Biochemist: How does the starting nanobody sit on its target, the Flavobacteriia UPF0102 protein SAMN06296427_10388?

Target: MASHNDFGKEAEVFAAQYLVKNNYKILDKNYRFGKAEIDIIAIDESKNELVIVEVKSLFSDNLKNPEESVNKAKRKLLIKAADEYITSNSILLETRFDIISLVIQHSEWKINHIRNAFMAYE

Starting nanobody: DVQLVESGGGLVQAGGSLRLSCAASGFTFDNIADYWGRQAPGKGREWVSGIFVSDGETAYASSVKGRFTISRDNAKNTLYLQMNNLKPEDTALYYCAKVVFEEDSPGEYTVRFYWGQGTQVTVSS

Backbone model:
């Protein structure tokens, strides 16, 4: 339990640091609105976009597509929370939804950044 | 070669304090974080604390939060761990690490760790 919880926290930390290294500005982490929680809210400064990031962490090689791991109910919650954040902070940037996955394979941690993993209209 | 050398370990009574240092040399890449980890006899390696280069934020394992403080002196390229209110269960070999993202292809990275050889901390009851 403690090691599993520690791995999940490390995944979110590595995702945030990956984003900063790649010219993103972190605006908020673990933003909550009702039942919804957004792992990371950032600005992609190279494209001037607001990015809503879901972090996925896996203990073993999982061959499932990370995009399919964010089901329709989860997507609706993320969209609702993003809309509240945008409205409350008067954000005028275009919004993008990304997935960052971290997987341990053969004692190595792999980071995969999937841009535009799903659309707000879907 | 990149070398990380830990120092400051030793024998201390429960309730005591120690300050560990980690000096880096031969370093030729940008890291994204510095870690402390530990390994008690007969147990696996446990993450203890981290400090992040981009914003200086720190994180701690629940077992040490409030007692240990990580810090870094960028001018000296030296990482520190201040350990207060030590307990017998803190007895372990303490390692530092530098964490690097290595890009394999666009959007795909490997997280690589460069570890030191460790310094022994022994807490007597």
């Amino acid at each position: 339990m403690a090691s599993h919880n520690d791995f999940g926290k490390e995944a979110e930390v590595f995702a945030a640091q990956y984003l900063v290294k790649n010219n993103y500005k972190i605006l908020d982490k673990n933003y909550r609105f009702g039942k919804a929680e957004i792992d990371i809210i950032a600005i992609d400064e190279s494209k001037n976009e607001l990015v809503i990031v879901e972090v996925k962490s896996l203990f073993s090689d999982n061959l499932k597509n990370p995009e399919e791991s964010v089901n329709k109910a989860k997507r609706k919650l993320l969209i609702k929370a993003a809309d509240e954040y945008i409205t409350s902070n008067s954000i005028l940037l275009e919004t993008r939804f990304d997935i960052i996955s971290l997987v341990i394979q053969h004692s190595e941690w792999k980071i995969n950044h999937i841009r535009n993993a799903f659309m707000a209209y879907e | 070669d990149v070398q990380l050398v830990e120092s400051g370990g030793g024998l201390v009574q429960a309730g005591g304090s120690l300050r560990l240092s980690c000096a880096a040399s031969g370093f030729t890449f940008d890291n994204i974080a510095d870690y402390w980890g530990r390994q008690a006899p007969g147990k696996g390696r446990e993450w203890v604390s981290g400090i992040f280069v981009s914003d200086g934020e720190t994180a701690y394992a629940s077992s040490v939060k409030g007692r240990f403080t990580i810090s870094r002196d960028n001018a000296k390229n030296t990482l520190y761990l201040q350990m207060n209110n030590l307990k017998p269960e803190d007895t372990a070999l303490y390692y530092c690490a530098k964490v690097v993202f290595e890009e394999d292809s666009p959007g795909e990275y490997t997280v690589r760790f460069y570890w030191g050889q460790g310094t022994q901390v022994t807490v007597s009851s």

Structural biologist: Its CDR3 pairs backbone to backbone with a target strand at Trp109, Ile111 and His113. All three CDRs also meet a target helix around Phe14, Gln17 and Tyr18. Every structure and binding effect here is a model's prediction, with no assay behind it.

Biochemist: Step one gives the binder tyrosine in place of Phe52, which rests on target Val13 and Gln17, and glutamine in place of Asp104, which grazes target Lys110. True or false: this would outperform the start.

Structural biologist: False, it is predicted to underperform. No reliable pose emerges, so contacts cannot say why.

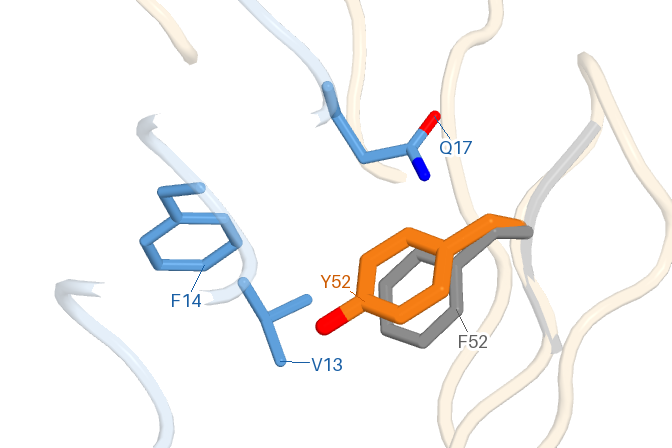
Tyrosine in place of Phe52, overlaid on the earlier pose, with the old side chain gray, the new one orange, and target Val13, Phe14 and Gln17 blue. Each close-up shows one of several predicted models, with close polar atoms joined by dashes; the text counts only contacts that most of the models share.

Biochemist: Next come serine in place of Gly107, which pairs with target His113, and glutamine in place of Tyr109, which contacts target Tyr18, Asn22 and Ile111. Predict the consequence for engagement.

Structural biologist: Weaker engagement is expected, with no dependable placement. Losing the aromatic packing may contribute.

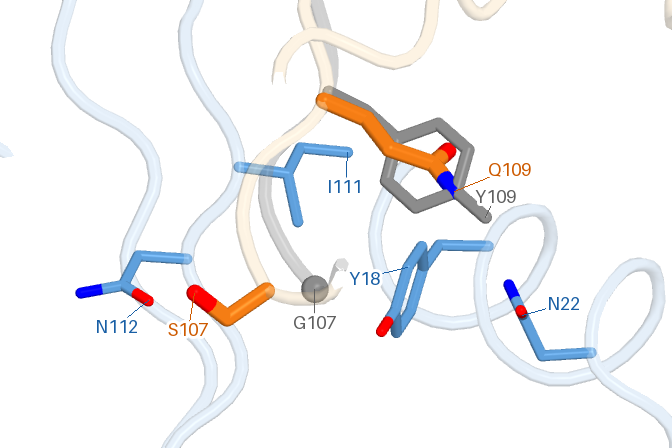
Serine in place of Gly107 and glutamine in place of Tyr109, near target Tyr18 and Ile111.

Biochemist: Take tyrosine in place of Phe52 again, aspartate in place of Gly107, beside target His113, and tyrosine in place of Phe113, which brushes target Phe14. Is affinity enhanced?

Structural biologist: Yes, predicted affinity is enhanced, and this becomes the parent sequence. Asp107 keeps the backbone bond, packs against target His113 and forms a salt bridge with target Arg115. Tyr113 hydrogen-bonds to target Glu10, while Tyr52 retains target Val13. The new polar pairings plausibly help, though neither is tested alone.

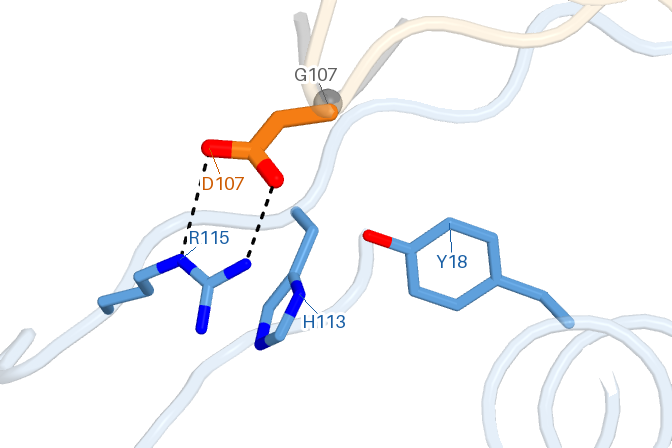
Aspartate in place of Gly107, near target His113 and Arg115.

Biochemist: Now phenylalanine in place of Tyr35, which meets target Phe7 and hydrogen-bonds to Glu10, and lysine in place of Tyr109, which lies against target Tyr18, Lys21 and Ile111. Does that reduce affinity?

Structural biologist: Yes, predicted affinity falls sharply, and the pose is uncertain. Phenylalanine lacks the bonding hydroxyl, and lysine may be repelled by target Lys21.

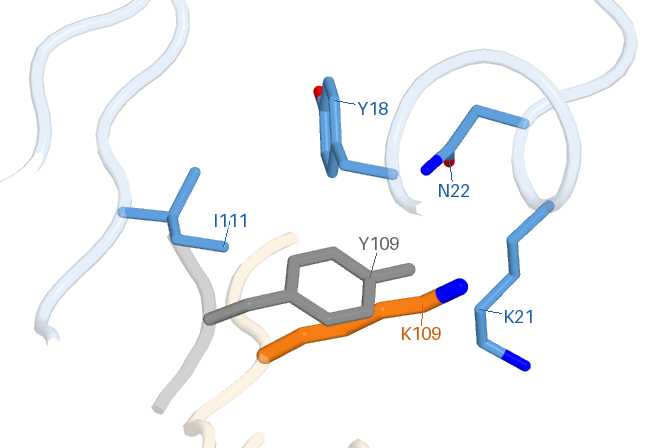
Lysine in place of Tyr109, overlaid on the earlier pose near target Tyr18 and Lys21.

Biochemist: Consider phenylalanine in place of both those tyrosines, with threonine in place of Asp107, the partner of target Arg115. True or false: this would outperform the parent sequence.

Structural biologist: False, it is computed to fare far worse, without a trustworthy pose. The rings survive, suggesting that the hydroxyls, the charge or both matter.

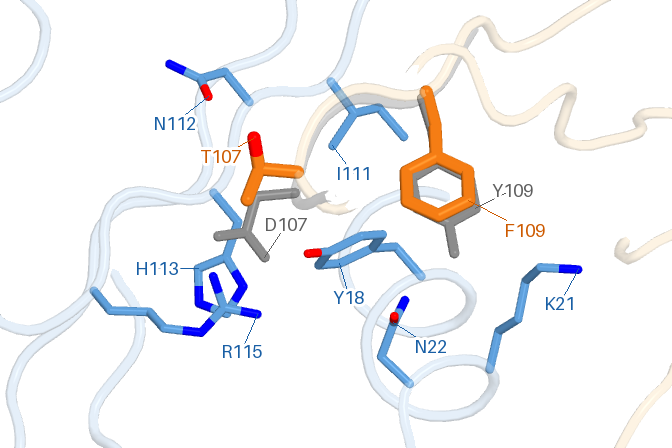
Phenylalanine in place of Tyr109 and threonine in place of Asp107, near target Tyr18 and Arg115.

Biochemist: What follows from tyrosine in place of Ile32, which touches target Phe14 and Gln17, and phenylalanine in place of Val111, which nestles among target Phe14, Trp109 and Ile111?

Structural biologist: Much weaker predicted engagement, and no clear docking. The larger rings may crowd target Phe14.

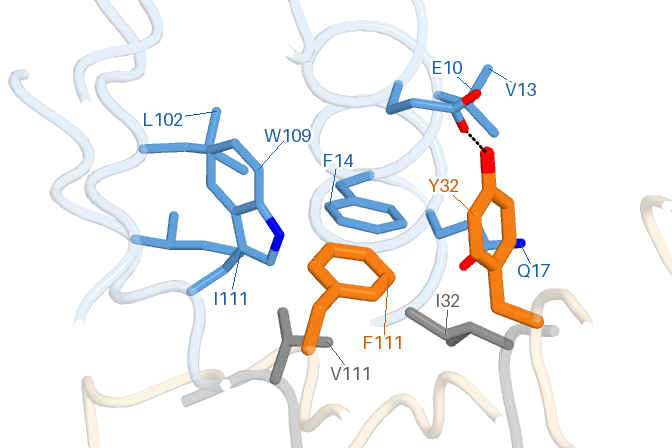
Tyrosine in place of Ile32 and phenylalanine in place of Val111, near target Phe14 and Trp109.

Biochemist: Next are threonine in place of that same Ile32, tyrosine in place of Asp55, which skims target Lys29, and glutamine in place of Tyr113, the partner of target Glu10. Is affinity enhanced?

Structural biologist: No, modelled affinity is greatly diminished, with the pose unresolved. Reduced hydrophobic packing or a lost bond to target Glu10 could be responsible.

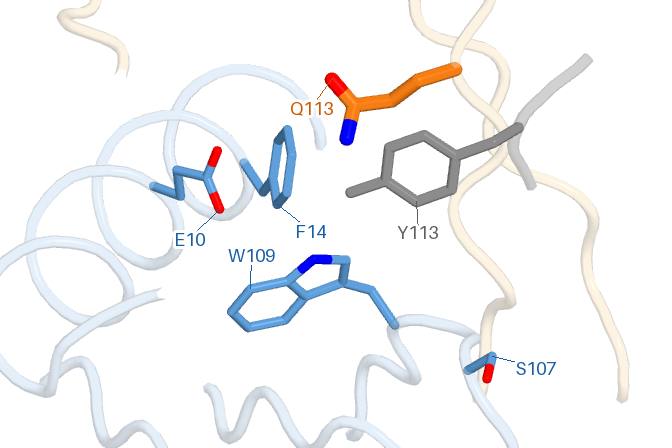
Glutamine in place of Tyr113, near target Glu10 and Phe14.

Biochemist: Binder Asp30 forms a salt bridge with target Lys21, and Phe101 spans target Phe14, Gln17, Tyr18, Lys21 and Ile111. Do glutamate in place of Asp30, glutamine in place of Phe101 and tyrosine in place of Val111 reduce affinity?

Structural biologist: Yes, heavily, in a prediction that yields no firm pose. Added polarity and bulk probably suit the hydrophobic patch poorly.

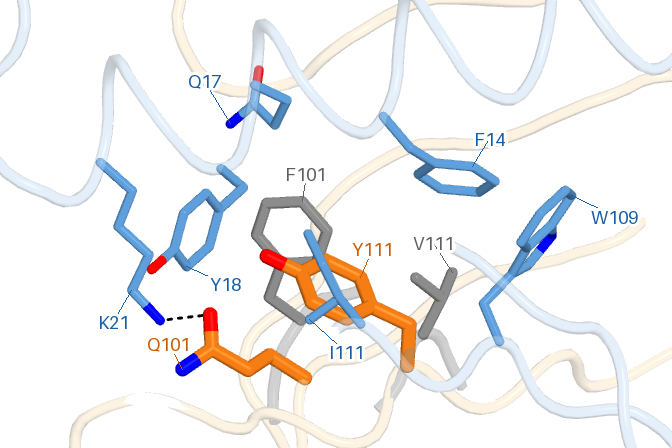
Glutamine in place of Phe101 and tyrosine in place of Val111, near target Phe14 and Ile111.

Biochemist: True or false: tyrosine in place of Asp107, by target Arg115, with glutamate in place of Val111, by target Phe14, would outperform the parent sequence.

Structural biologist: False, it is expected to fall far short. Its placement is unclear, but losing a salt bridge and burying a charge could both hurt.

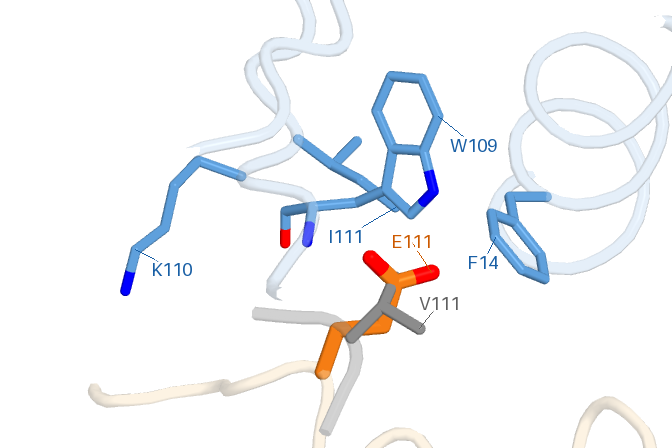
Glutamate in place of Val111, overlaid on the earlier pose near target Phe14 and Trp109.

Biochemist: Predict the consequence of proline in place of Phe101, phenylalanine in place of Tyr109 and serine in place of Val111. All three originals touch target Ile111.

Structural biologist: Far weaker engagement is predicted, with no settled pose. Proline may distort the loop, and serine offers little hydrophobic surface.

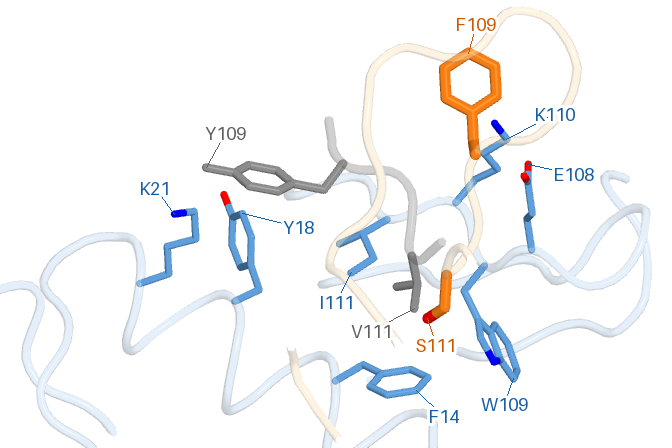
Phenylalanine in place of Tyr109 and serine in place of Val111, overlaid on the earlier pose near target Tyr18 and Ile111.

Biochemist: Now phenylalanine in place of Tyr52, phenylalanine in place of Val99 and glutamine in place of Asp107, whose target partners include Val13, Phe14 and Arg115 respectively. Is affinity enhanced?

Structural biologist: No, computed affinity drops steeply, leaving the geometry doubtful. Crowding at target Phe14 and the missing negative charge are both candidates.

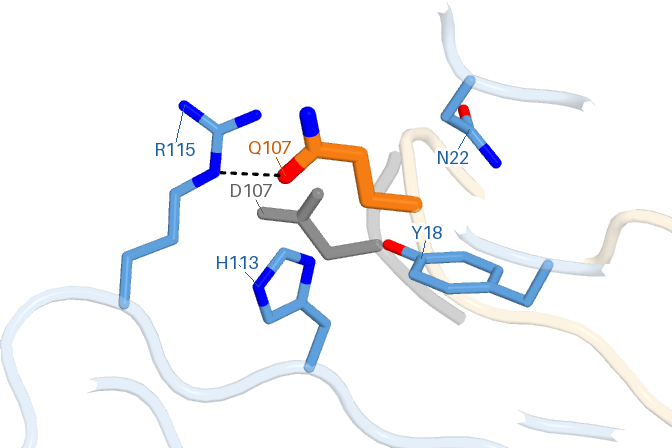
Glutamine in place of Asp107, near target His113 and Arg115.

Biochemist: Take alanine in place of Tyr52 and arginine in place of Phe101, both facing the target helix, plus isoleucine in place of Glu108, which grazes target Ile111 and Asn112. Is affinity reduced?

Structural biologist: Yes, greatly, according to the model, which cannot place it reliably. Alanine may sacrifice packing, and arginine would bring positive charge near target Lys21.

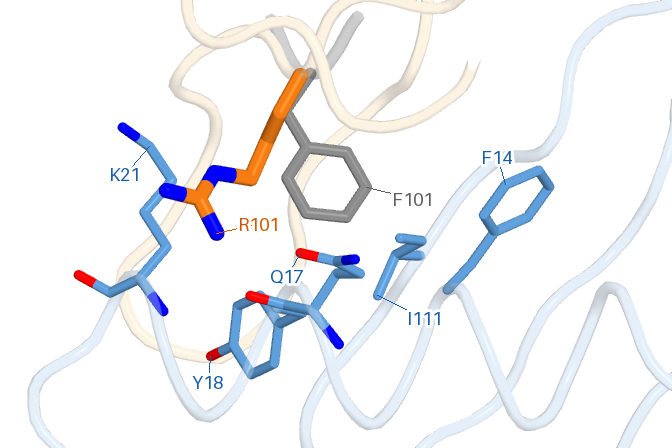
Arginine in place of Phe101, overlaid on the earlier pose near target Tyr18 and Lys21.

Biochemist: True or false: glutamate in place of Asp30, the partner of target Lys21, with glutamine in place of Val111, against target Trp109, would outperform the parent sequence.

Structural biologist: False, it is predicted to do far worse, with no convincing pose. Glutamate preserves the charge, so suspicion falls more on polar glutamine in a hydrophobic site.

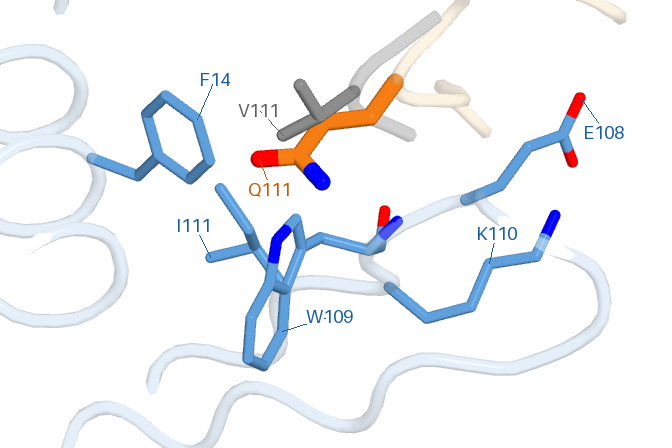
Glutamine in place of Val111, overlaid on the earlier pose near target Phe14 and Trp109.

Biochemist: Predict the consequence of glycine in place of Asp30 and leucine in place of Phe101, two residues that meet target Lys21.

Structural biologist: Probably no change in modelled engagement, so the parent sequence stays. The salt bridge to target Lys21 goes, Leu101 contacts only target Tyr18 and Lys21, and Asp107 stops packing against target His113. Either those lost contacts are dispensable or the substitutions offset each other.

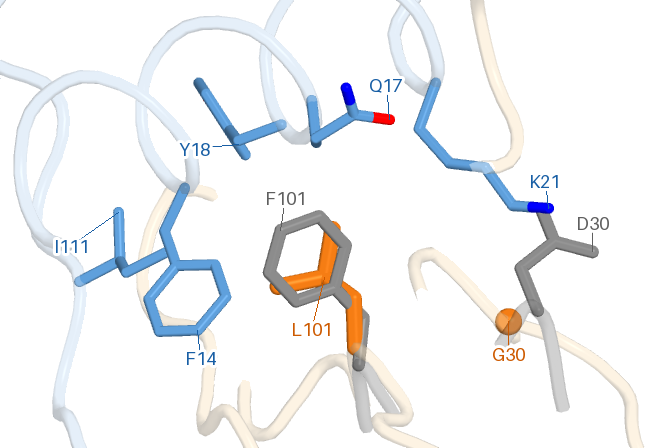
Glycine in place of Asp30 and leucine in place of Phe101, near target Tyr18 and Lys21.

Biochemist: Is affinity enhanced by tyrosine in place of Glu108, which skims target Asn112, and leucine in place of Tyr113, which bonds to target Glu10?

Structural biologist: No, predicted affinity is diminished. Tyr108 rests on target Asn112, but Leu113 makes no lasting contact. The lost hydrogen bond seems to outweigh the new packing.

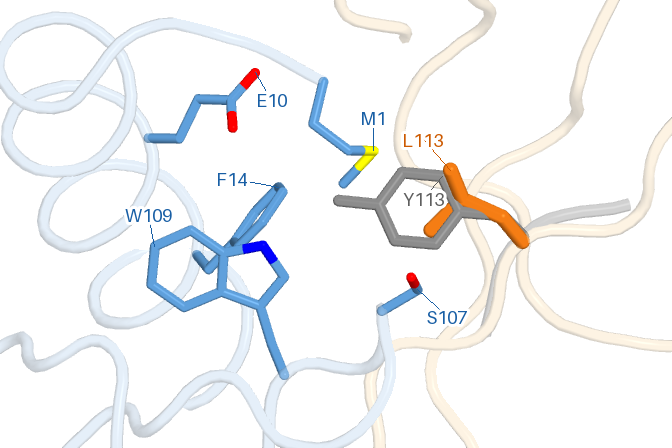
Leucine in place of Tyr113, near target Glu10 and Trp109.

Biochemist: Do leucine in place of Phe101 and methionine in place of Val111, both neighbours of target Phe14 and Ile111, reduce affinity?

Structural biologist: Yes, a large drop is predicted, and the pose is indeterminate. Leucine was tolerated alongside Gly30, so the likelier cause is methionine, which is longer than valine and lacks its strand-favoring branch.

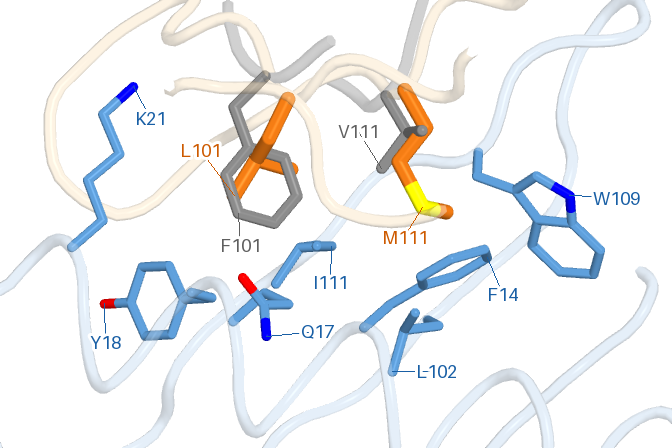
Leucine in place of Phe101 and methionine in place of Val111, near target Phe14 and Ile111.

Biochemist: True or false: leucine in place of that same Phe101, with leucine in place of Glu102, which has no persistent target contact, would outperform the parent sequence.

Structural biologist: True, by a wide predicted margin, and both substitutions carry forward. Leu101 lies against target Tyr18 and Lys21, while binder Asp30 and Ser54 gain packing with target Lys21 and Val20 respectively. Leu102 still has no steady partner, so contacts do not explain its role. It may influence the loop's shape or charge.

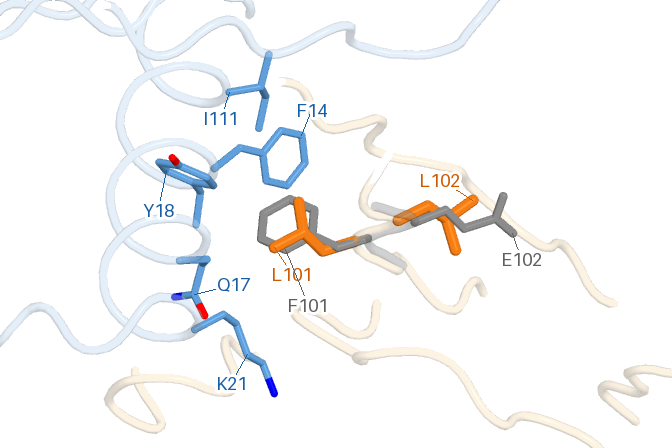
Leucine in place of both Phe101 and Glu102, with target Tyr18 and Lys21.

Biochemist: Binder Ser54 hydrogen-bonds to target Gln17 and touches Val20, while Asp55 only brushes target Gln17 and Lys29. Predict the consequence of tyrosine in place of Ser54 and leucine in place of Asp55.

Structural biologist: Stronger engagement is expected, and both are kept. Tyr54 retains a backbone bond to target Gln17 and spreads over it, Val20 and Lys21. Leu55 covers target Ala16 and Gln17. Binder Ile32 and Val53 gain backbone bonds to target Gln17, although Ile32 loses some packing and binder Asn31 its bond to target Lys21. Fuller coverage of the helix is the likely benefit.

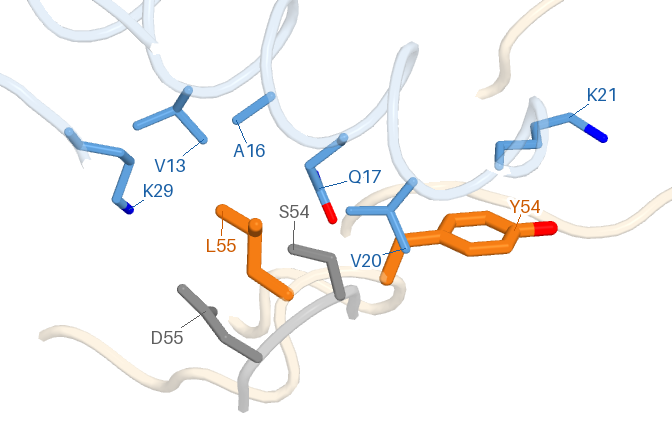
Tyrosine in place of Ser54 and leucine in place of Asp55, near target Ala16, Gln17 and Val20.

Biochemist: Which design comes out best overall?

Structural biologist: That one, predicted to be far better than the start, with a confidently modelled interface. It carries Tyr52, Tyr54, Leu55, Leu101, Leu102, Asp107 and Tyr113.

Final nanobody: DVQLVESGGGLVQAGGSLRLSCAASGFTFDNIADYWGRQAPGKGREWVSGIYVYLGETAYASSVKGRFTISRDNAKNTLYLQMNNLKPEDTALYYCAKVVLLEDSPDEYTVRYYWGQGTQVTVSS

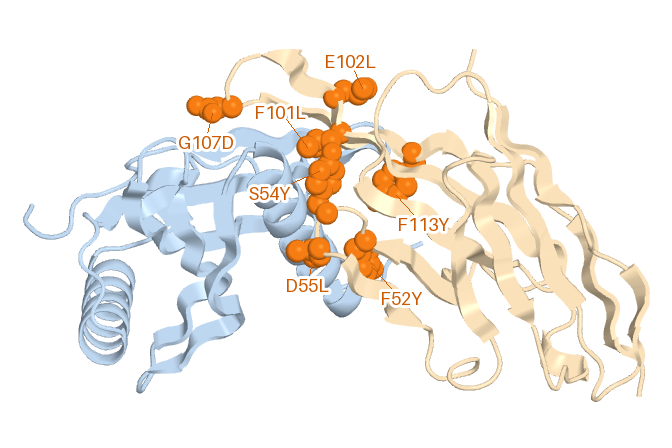
The final complex, with the target pale blue, the binder pale orange and side chains that differ from the start as orange spheres.

Biochemist: What does this target want from a binder?

Structural biologist: The predictions favor a CDR3 paired with the target strand through binder positions 107, 109 and 111: an aspartate facing target Arg115, a tyrosine against target Tyr18, and a compact valine among target Phe14, Trp109 and Ile111. Along the helix, they favor tyrosines at binder positions 35 and 113 to hydrogen-bond with target Glu10, and aromatic or aliphatic side chains at 32, 52, 54, 55, 99 and 101.

They disfavor bulkier or polar replacements for binder Val111, positive charge near target Lys21, and giving up the partners of target Glu10 and Arg115. Because the substitutions always come in groups, each preference remains an inference.